# Substitutions at the interface of a nanobody and an iron chaperone

The target was an iron chaperone from Lactobacillaceae, or possibly one domain of it: MKKNIEINNYINNLEEVSDQELAKHVRKIFFDNLPDDCEEKISYQMPGYYLNGPVIYFAIAAKHVGIYPTPAGVEAAVDQGLLDGYKYSKGAIQIPKNDPQFDSLIVKIIKLRVAQKIEE

The starting binder was a nanobody (VHH) of 119 residues: QVQLVESGGGLVQPGGSLRLSCAASGFTSRPDGMYWVRQAPGKGPEWLSHMNRDGSIIKYTDSVKGRFTISRDNAKNTLYLQMNSLKPDDTAVYYCVALELRDGPTQYWGQGTQVTVSS

Predicted complex (target, then binder):
């Protein structure tokens, strides 16, 4: 997957250096776990990832990282019991910045979405 | 029904000031982000300013930093753009944009208000 300079600009415009580092970290997780033919671009003023339609987005919020895997992705994560103890809604998952399972949860959500996209 | 209605545009001389308003209605809760965007003739949209849900994060594009100020009145559900030191290059249609994230990312756009900066 090609890195898009627009996501570099998103990261550089985050006020806190710790948030810039967190965004780089999440972007690396996305890069390492999404198919090579995914397109990385800014959508809705946040990093978005596309493969014949939307796969997943992320955004850095004040106290959490927002993960937006579409409503289908949230539903699948709920069905597998991945979101017990996390705040979520129909299309949004909130992961606290200091969550002890931060990386593993994001990886699992990405893998669920990729599996859904392949079966389409 | 979600609505965003911009107002306060008009004709102003270079160096002048305008205050744009964006009245928001029909949202079940405060939007996750609010933006001012402008589109000049023959150009693509330019995203000028952003305020997050609680107002703790405010950002500006370089072309308007120091001249434009985004603010909000929560009691009136109204977003403002104070525009000072206006230049002919600021001539555009100005849009208010709201972002909701709860059901997945969704954007709502107002109809826009014309700002013309000319002698």
């Amino acid at each position: 997957m090609k890195k898009n300079i627009e996501i570099n600009n998103y990261i550089n415009n985050l006020e806190e250096v710790s948030d810039q580092e967190l965004a780089k970290h999440v972007r690396k997780i996305f890069f390492d776990n999404l198919p090579d033919d995914c397109e990385e671009k800014i959508s809705y003023q946040m990093p978005g990832y596309y493969l014949n339609g939307p796969v997943i987005y992320f955004a850095i919020a004040a106290k959490h990282v927002g993960i937006y895997p579409t409503p289908a992705g949230v539903e699948a994560a709920v069905d597998q019991g991945l979101l017990d103890g996390y705040k979520y809604s129909k299309g949004a998952i909130q992961i606290p910045k200091n969550d002890p399972q931060f990386d593993s949860l994001i990886v699992k959500i990405i893998k669920l979405r990729v599996a859904q996209k392949i079966e389409e | 029904q979600v609505q965003l209605v911009e107002s306060g545009g008009g004709l102003v001389q270079p160096g002048g000031s305008l205050r744009l308003s964006c009245a928001a209605s029909g949202f079940t809760s405060r939007p996750d982000g609010m933006y001012w965007v402008r589109q000049a003739p023959g150009k693509g949209p330019e995203w000028l300013s952003h305020m997050n849900r609680d107002g703790s994060i405010i950002k500006y594009t370089d072309s308007v930093k120091g001249r434009f100020t985004i603010s909000r009145d929560n009691a009136k559900n109204t977003l403002y753009l104070q525009m000072n030191s206006l230049k002919p290059d600021d001539t555009a249609v100005y849009y208010c944009v709201a972002l909701e994230l709860r059901d997945g990312p969704t954007q709502y756009w107002g109809q826009g208000t014309q700002v013309t900066v000319s002698s």

Residues were numbered sequentially along each chain, without an antibody numbering scheme. All complexes were modeled, and the binding outcomes drawn from them were predictions rather than measurements.

The target site comprised M46, Y57 and Y68 on strands, N13 in a helix, and the loop residues L14, E15, Y44, Q45 and S89 to A92. In the starting binder's CDR3, P105 lay against target Y44, M46, Y57 and Y68. Binder L99 and Q107 also met target Y44, binder L101 met target Y68, and binder R102 and D103 engaged the target loop from S89 to G91. Outside CDR3, binder Y35 and W47 rested on target Q45, while binder K59 hydrogen-bonded to the backbone of target N13.

## Design 1: G104Q

G104Q, in CDR3, merited attention because it was predicted to impair binding severely. The glycine had only grazed target G91, and with glutamine the binder could not be placed reliably. The loop may have needed glycine's small size or its unusual backbone freedom. The starting design was retained.

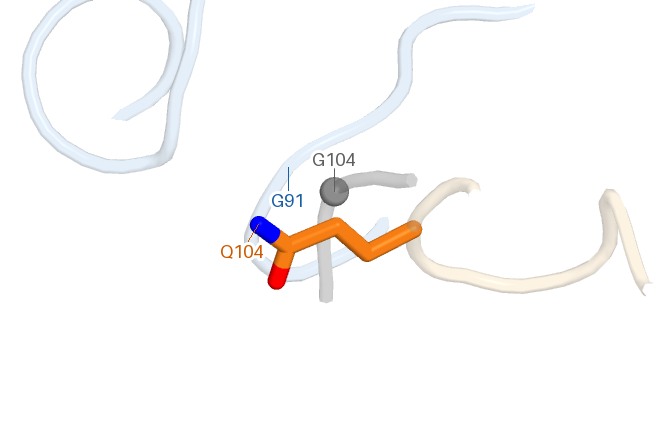
G104Q beside target G91, with the old residue in gray, the new side chain in orange and the target in blue. Only one of the repeated predictions is pictured each time, with dashes for its possible hydrogen bonds; a bond that most other predictions lack is treated as absent in the text.

## Design 2: L99F

Of the starting design and its L99F variant, the better predicted binder was the starting design, by a wide margin. This CDR3 leucine had rested against target Y44, whereas phenylalanine gave no dependable complex. Although aromatic rings can stack on tyrosine, this one was perhaps too bulky or rigid for the space. It was discarded.

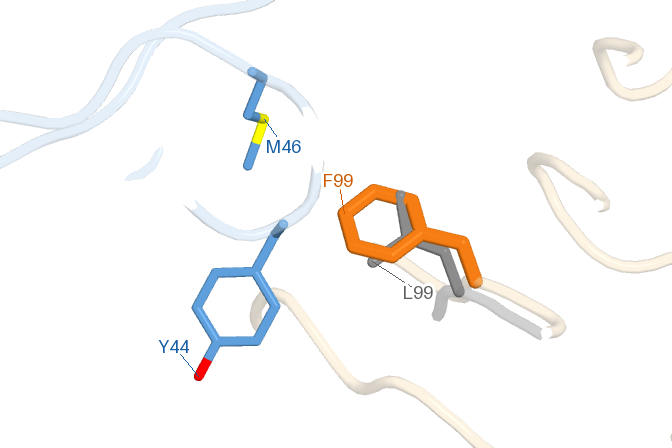
L99F with target Y44 and M46.

## Design 3: L99S

Under L99S, predicted binding was far worse, and leucine again stayed. The model left the variant's position on the target uncertain. Small, polar serine offers little of the hydrocarbon surface that leucine had laid against target Y44, which suggested that this nonpolar contact mattered.

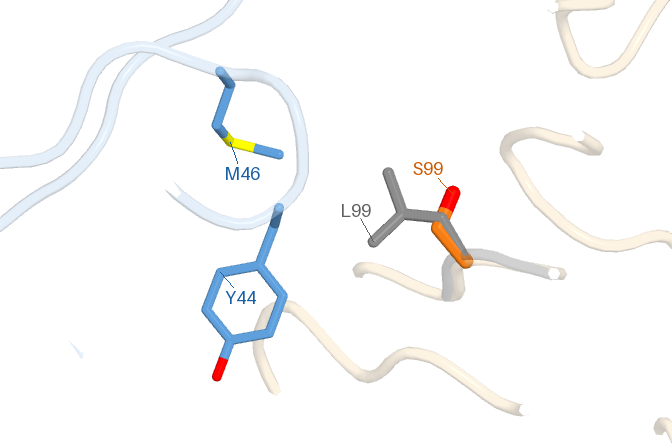
L99S, laid onto the earlier design's pose, with target Y44 and M46.

## Design 4: L99I

The modeled grip of the L99I variant on the target tightened. Isoleucine kept the contact with target Y44 and also reached Q45, while binder L101 gained a contact with target M46. Isoleucine matches leucine in size and nonpolar character but branches closer to the backbone, so the gain probably came from shape. This variant became the best design so far.

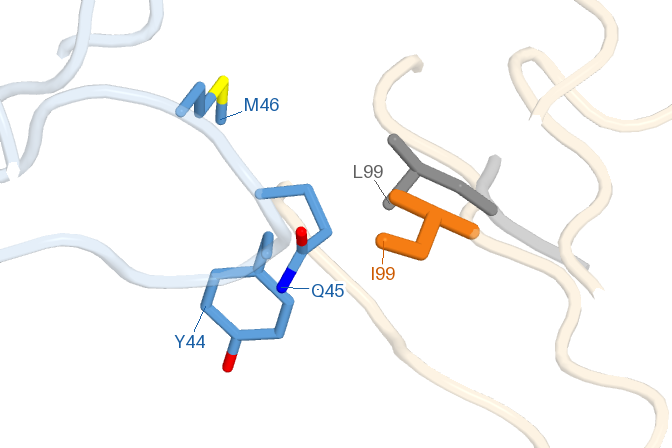
L99I with target Y44, Q45 and M46.

## Design 5: L101V

When L101V was introduced into CDR3 of the best design so far, predicted binding improved. Leucine had touched target M46 and Y68, and the shorter valine kept only Y68.

The neighboring contacts also shifted. The backbone-to-backbone hydrogen bond with target G91 passed from binder R102 to D103, which also gained a hydrogen bond to target S89 and lost its contact with target K90. The smaller side chain may have let CDR3 settle more favorably against this target loop. L101V was carried forward with L99I.

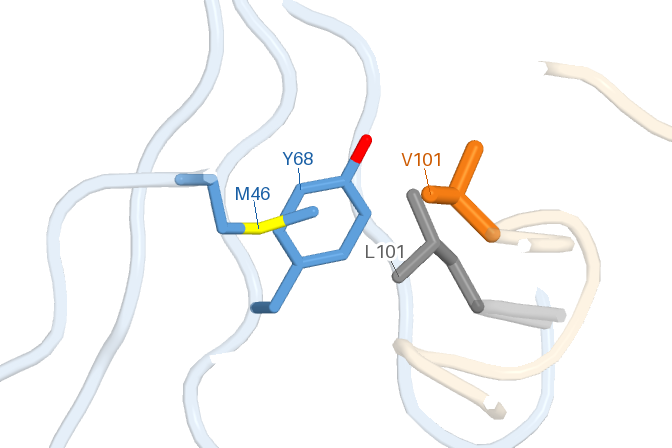
L101V with target M46 and Y68.

## Design 6: D103Y

Within the binder's CDR3, D103Y sharply decreased computed affinity and was not kept. Aspartate had hydrogen-bonded to target S89 and, through its backbone, to the backbone of target G91. Tyrosine merely leaned on S89. Its large ring probably prevented the close approach that those bonds required.

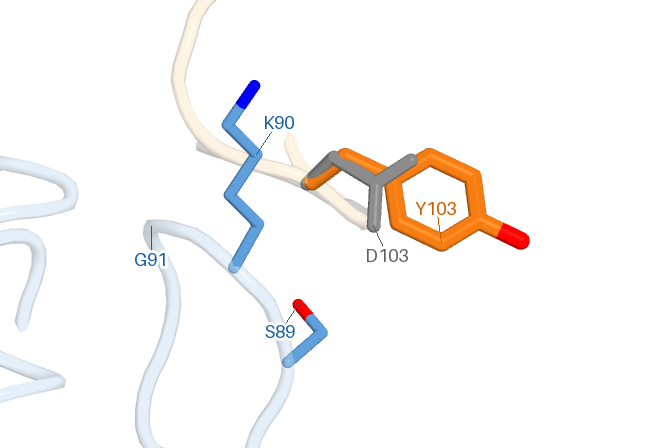
D103Y with target S89, K90 and G91.

## Design 7: I99H

I99H was instructive because it greatly impaired predicted binding. Histidine still met target Y44 but lost isoleucine's contact with target Q45. Further along CDR3, D103 gave up its hydrogen bonds to target S89 and G91 and returned to target K90. A flat, polar ring at position 99 thus appeared to disturb the seating of the wider loop. Isoleucine was retained.

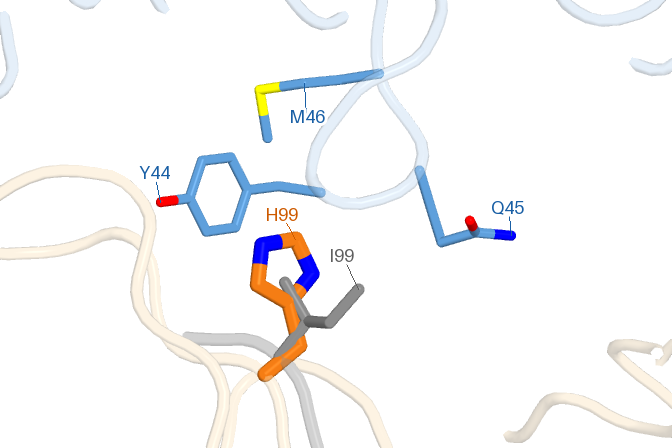
I99H with target Y44, Q45 and M46.

## Design 8: P105A

Between the best design so far and its P105A variant, the prediction strongly favored the former. This CDR3 proline had nestled among target Y44, M46, Y57 and Y68, and with alanine no trustworthy binding arrangement emerged. Proline's ring suits aromatic surfaces and stiffens the backbone, and alanine may have forfeited both advantages. Proline stayed.

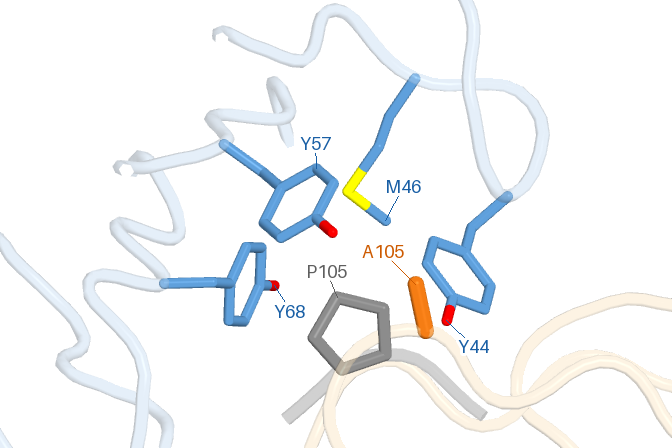
P105A, laid onto the earlier design's pose, with target Y44, M46, Y57 and Y68.

## Design 9: G104N

With G104N, binding was expected to be much worse, and the substitution was dropped. Glycine had lightly brushed target Y68, G91 and A92, while the variant could not be positioned with any certainty. Asparagine tolerates some of the backbone conformations typical of glycine, so the result hinted that room for a side chain was also limiting.

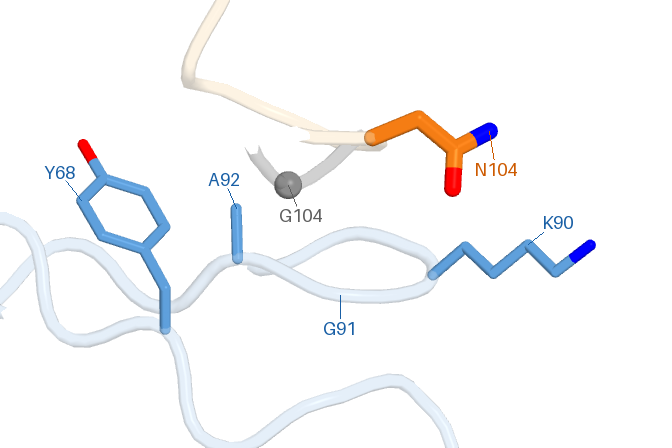
G104N, laid onto the earlier design's pose, with target Y68, K90, G91 and A92.

## Design 10: Y35L

The predicted grip of the Y35L variant loosened markedly. This CDR1 tyrosine had lain against target Q45, and leucine yielded no reliable complex. Leucine is hydrophobic but lacks the flat ring and hydroxyl, either of which might have suited the glutamine or supported nearby binder residues. Tyrosine was kept.

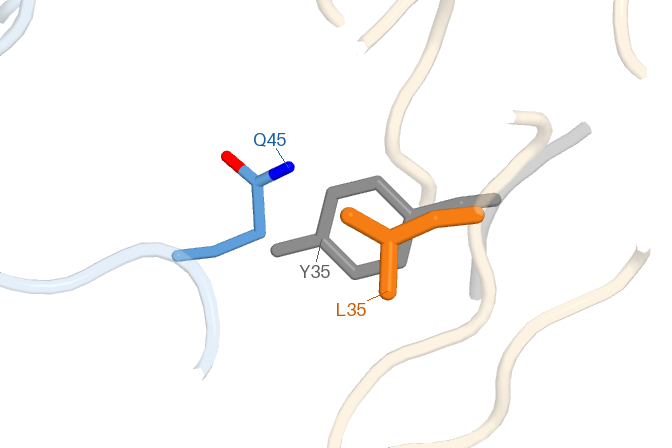
Y35L with target Q45.

## Design 11: G104M

When G104M was introduced, modeled binding was greatly weakened, so glycine remained. Its glancing contacts with target Y68, G91 and A92 gave way to an unresolved interface. Flexible, nonpolar methionine had fared like polar glutamine and asparagine, which pointed to size or backbone geometry, more than polarity, as the constraint.

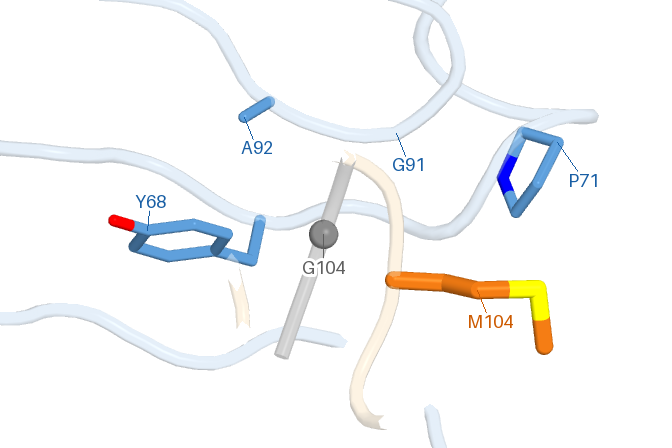
G104M with target Y68, P71, G91 and A92.

## Design 12: I57E

Within CDR2, I57E steeply decreased predicted affinity and was rejected. In the best design so far, isoleucine rested against target E15, which also formed a salt bridge with binder K59. The variant's placement was too uncertain to interpret, but a new carboxylate here would plausibly repel E15 and compete for the lysine.

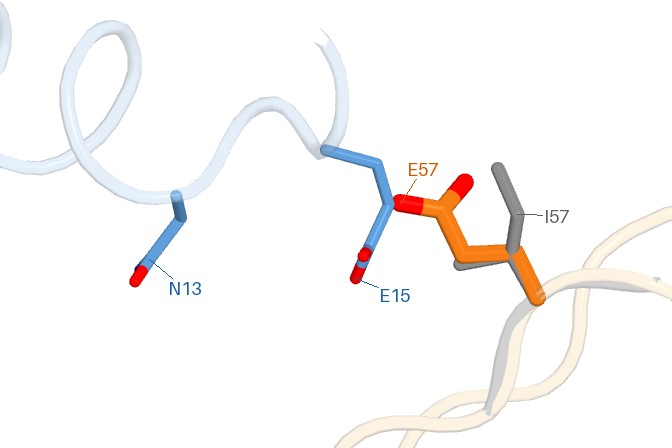
I57E, laid onto the earlier design's pose, with target N13 and E15.

## Design 13: Y35K

Y35K deserved a look because it substantially impaired computed binding. Tyrosine had contacted target Q45, and although lysine can hydrogen-bond to glutamine, no credible complex was obtained. Together with Y35L, this suggested that neither a charged chain nor an aliphatic one could stand in for the phenolic ring. Tyrosine again stayed.

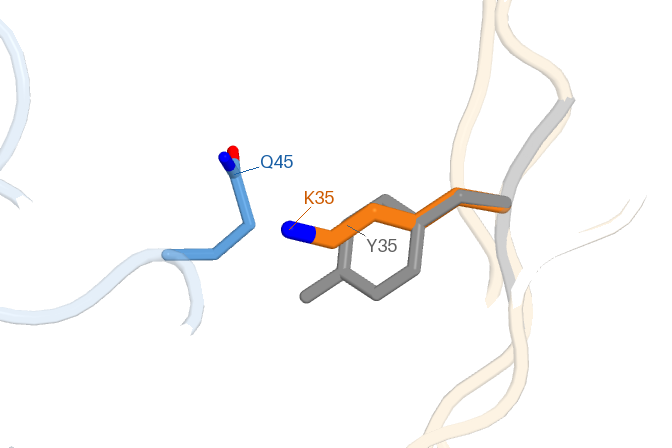
Y35K, laid onto the earlier design's pose, with target Q45.

## Design 14: I99T

Of the best design so far and its I99T variant, the former was by far the better predicted binder and was retained. Isoleucine had fitted against target Y44 and Q45, whereas threonine only skimmed Y44. Threonine shares isoleucine's branching but is shorter and carries a hydroxyl, so branching apparently helped only with enough nonpolar bulk.

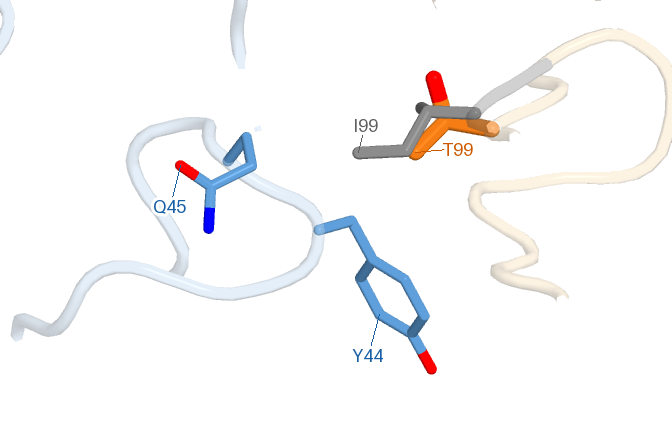
I99T with target Y44 and Q45.

## Design 15: T106V

Under T106V, in CDR3, predicted binding was essentially unaffected. Both threonine and valine made only marginal contact with target Y44. The two are similar in shape, and exchanging a hydroxyl for a methyl seemed to matter little at the edge of the interface. The substitution was not carried forward.

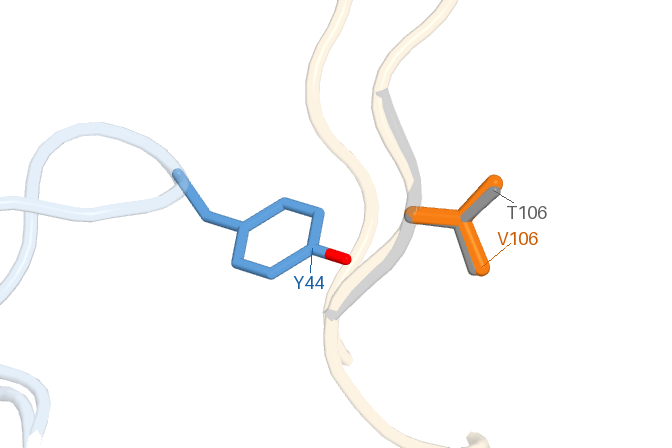
T106V with target Y44.

## Design 16: V101P

The grip of the V101P variant was predicted to loosen drastically. Valine had sat against target Y68, but with proline the model settled on no convincing arrangement. Proline restricts the backbone and removes its amide hydrogen, so it may have distorted the stretch of CDR3 leading to R102 and D103. Valine was kept.

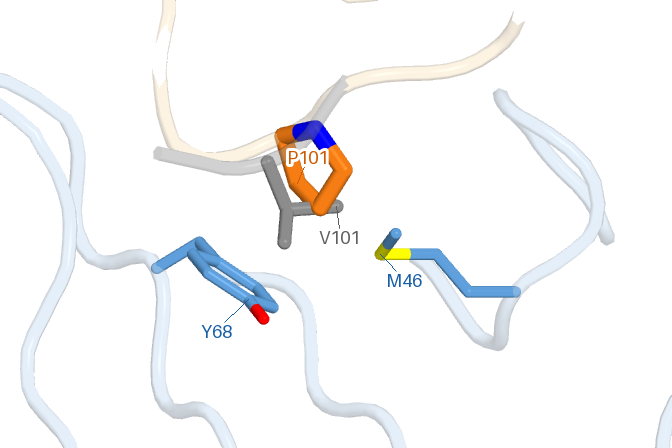
V101P, laid onto the earlier design's pose, with target M46 and Y68.

## The final design: L99I with L101V

The best design overall was design 5, carrying L99I and L101V: QVQLVESGGGLVQPGGSLRLSCAASGFTSRPDGMYWVRQAPGKGPEWLSHMNRDGSIIKYTDSVKGRFTISRDNAKNTLYLQMNSLKPDDTAVYYCVAIEVRDGPTQYWGQGTQVTVSS

It was predicted to bind far better than the starting nanobody, although confidence in its modeled interface was only moderate.

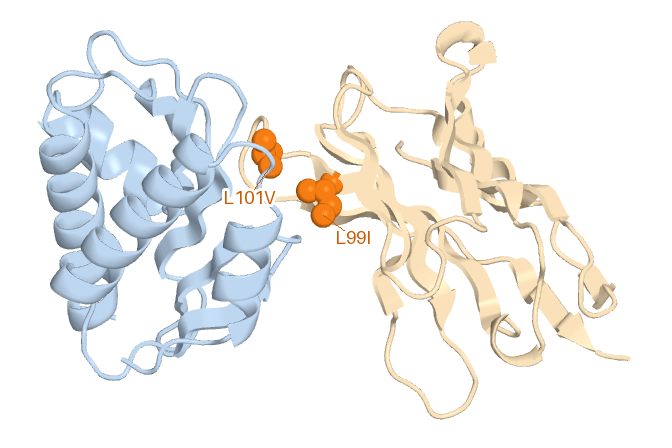
The whole final complex, with the target in pale blue, the binder in pale orange and the side chains introduced by L99I and L101V as orange spheres.

## What the predictions favored

The predictions favored a CDR3 that fitted compact, nonpolar side chains to the target's tyrosine-rich surface. This meant proline at binder position 105 against target Y44, M46, Y57 and Y68, isoleucine at 99 against target Y44 and Q45, and valine at 101 against target Y68. Facing the adjacent target loop, they favored glycine at 104, despite its scant contact, and aspartate at 103, hydrogen-bonded to target S89 and G91.

Outside CDR3, tyrosine was preferred at binder position 35 beside target Q45, and isoleucine at 57 beside target E15. Binder W47, K59, R102 and Q107 also made contacts, but their requirements were not tested. Position 106 accepted threonine or valine about equally.

The binder substitutions to avoid, on these predictions, were aromatic or small polar residues at 99, proline at 101, a bulky ring at 103, larger residues at 104, loss of the ring at 35 or 105, and negative charge at 57.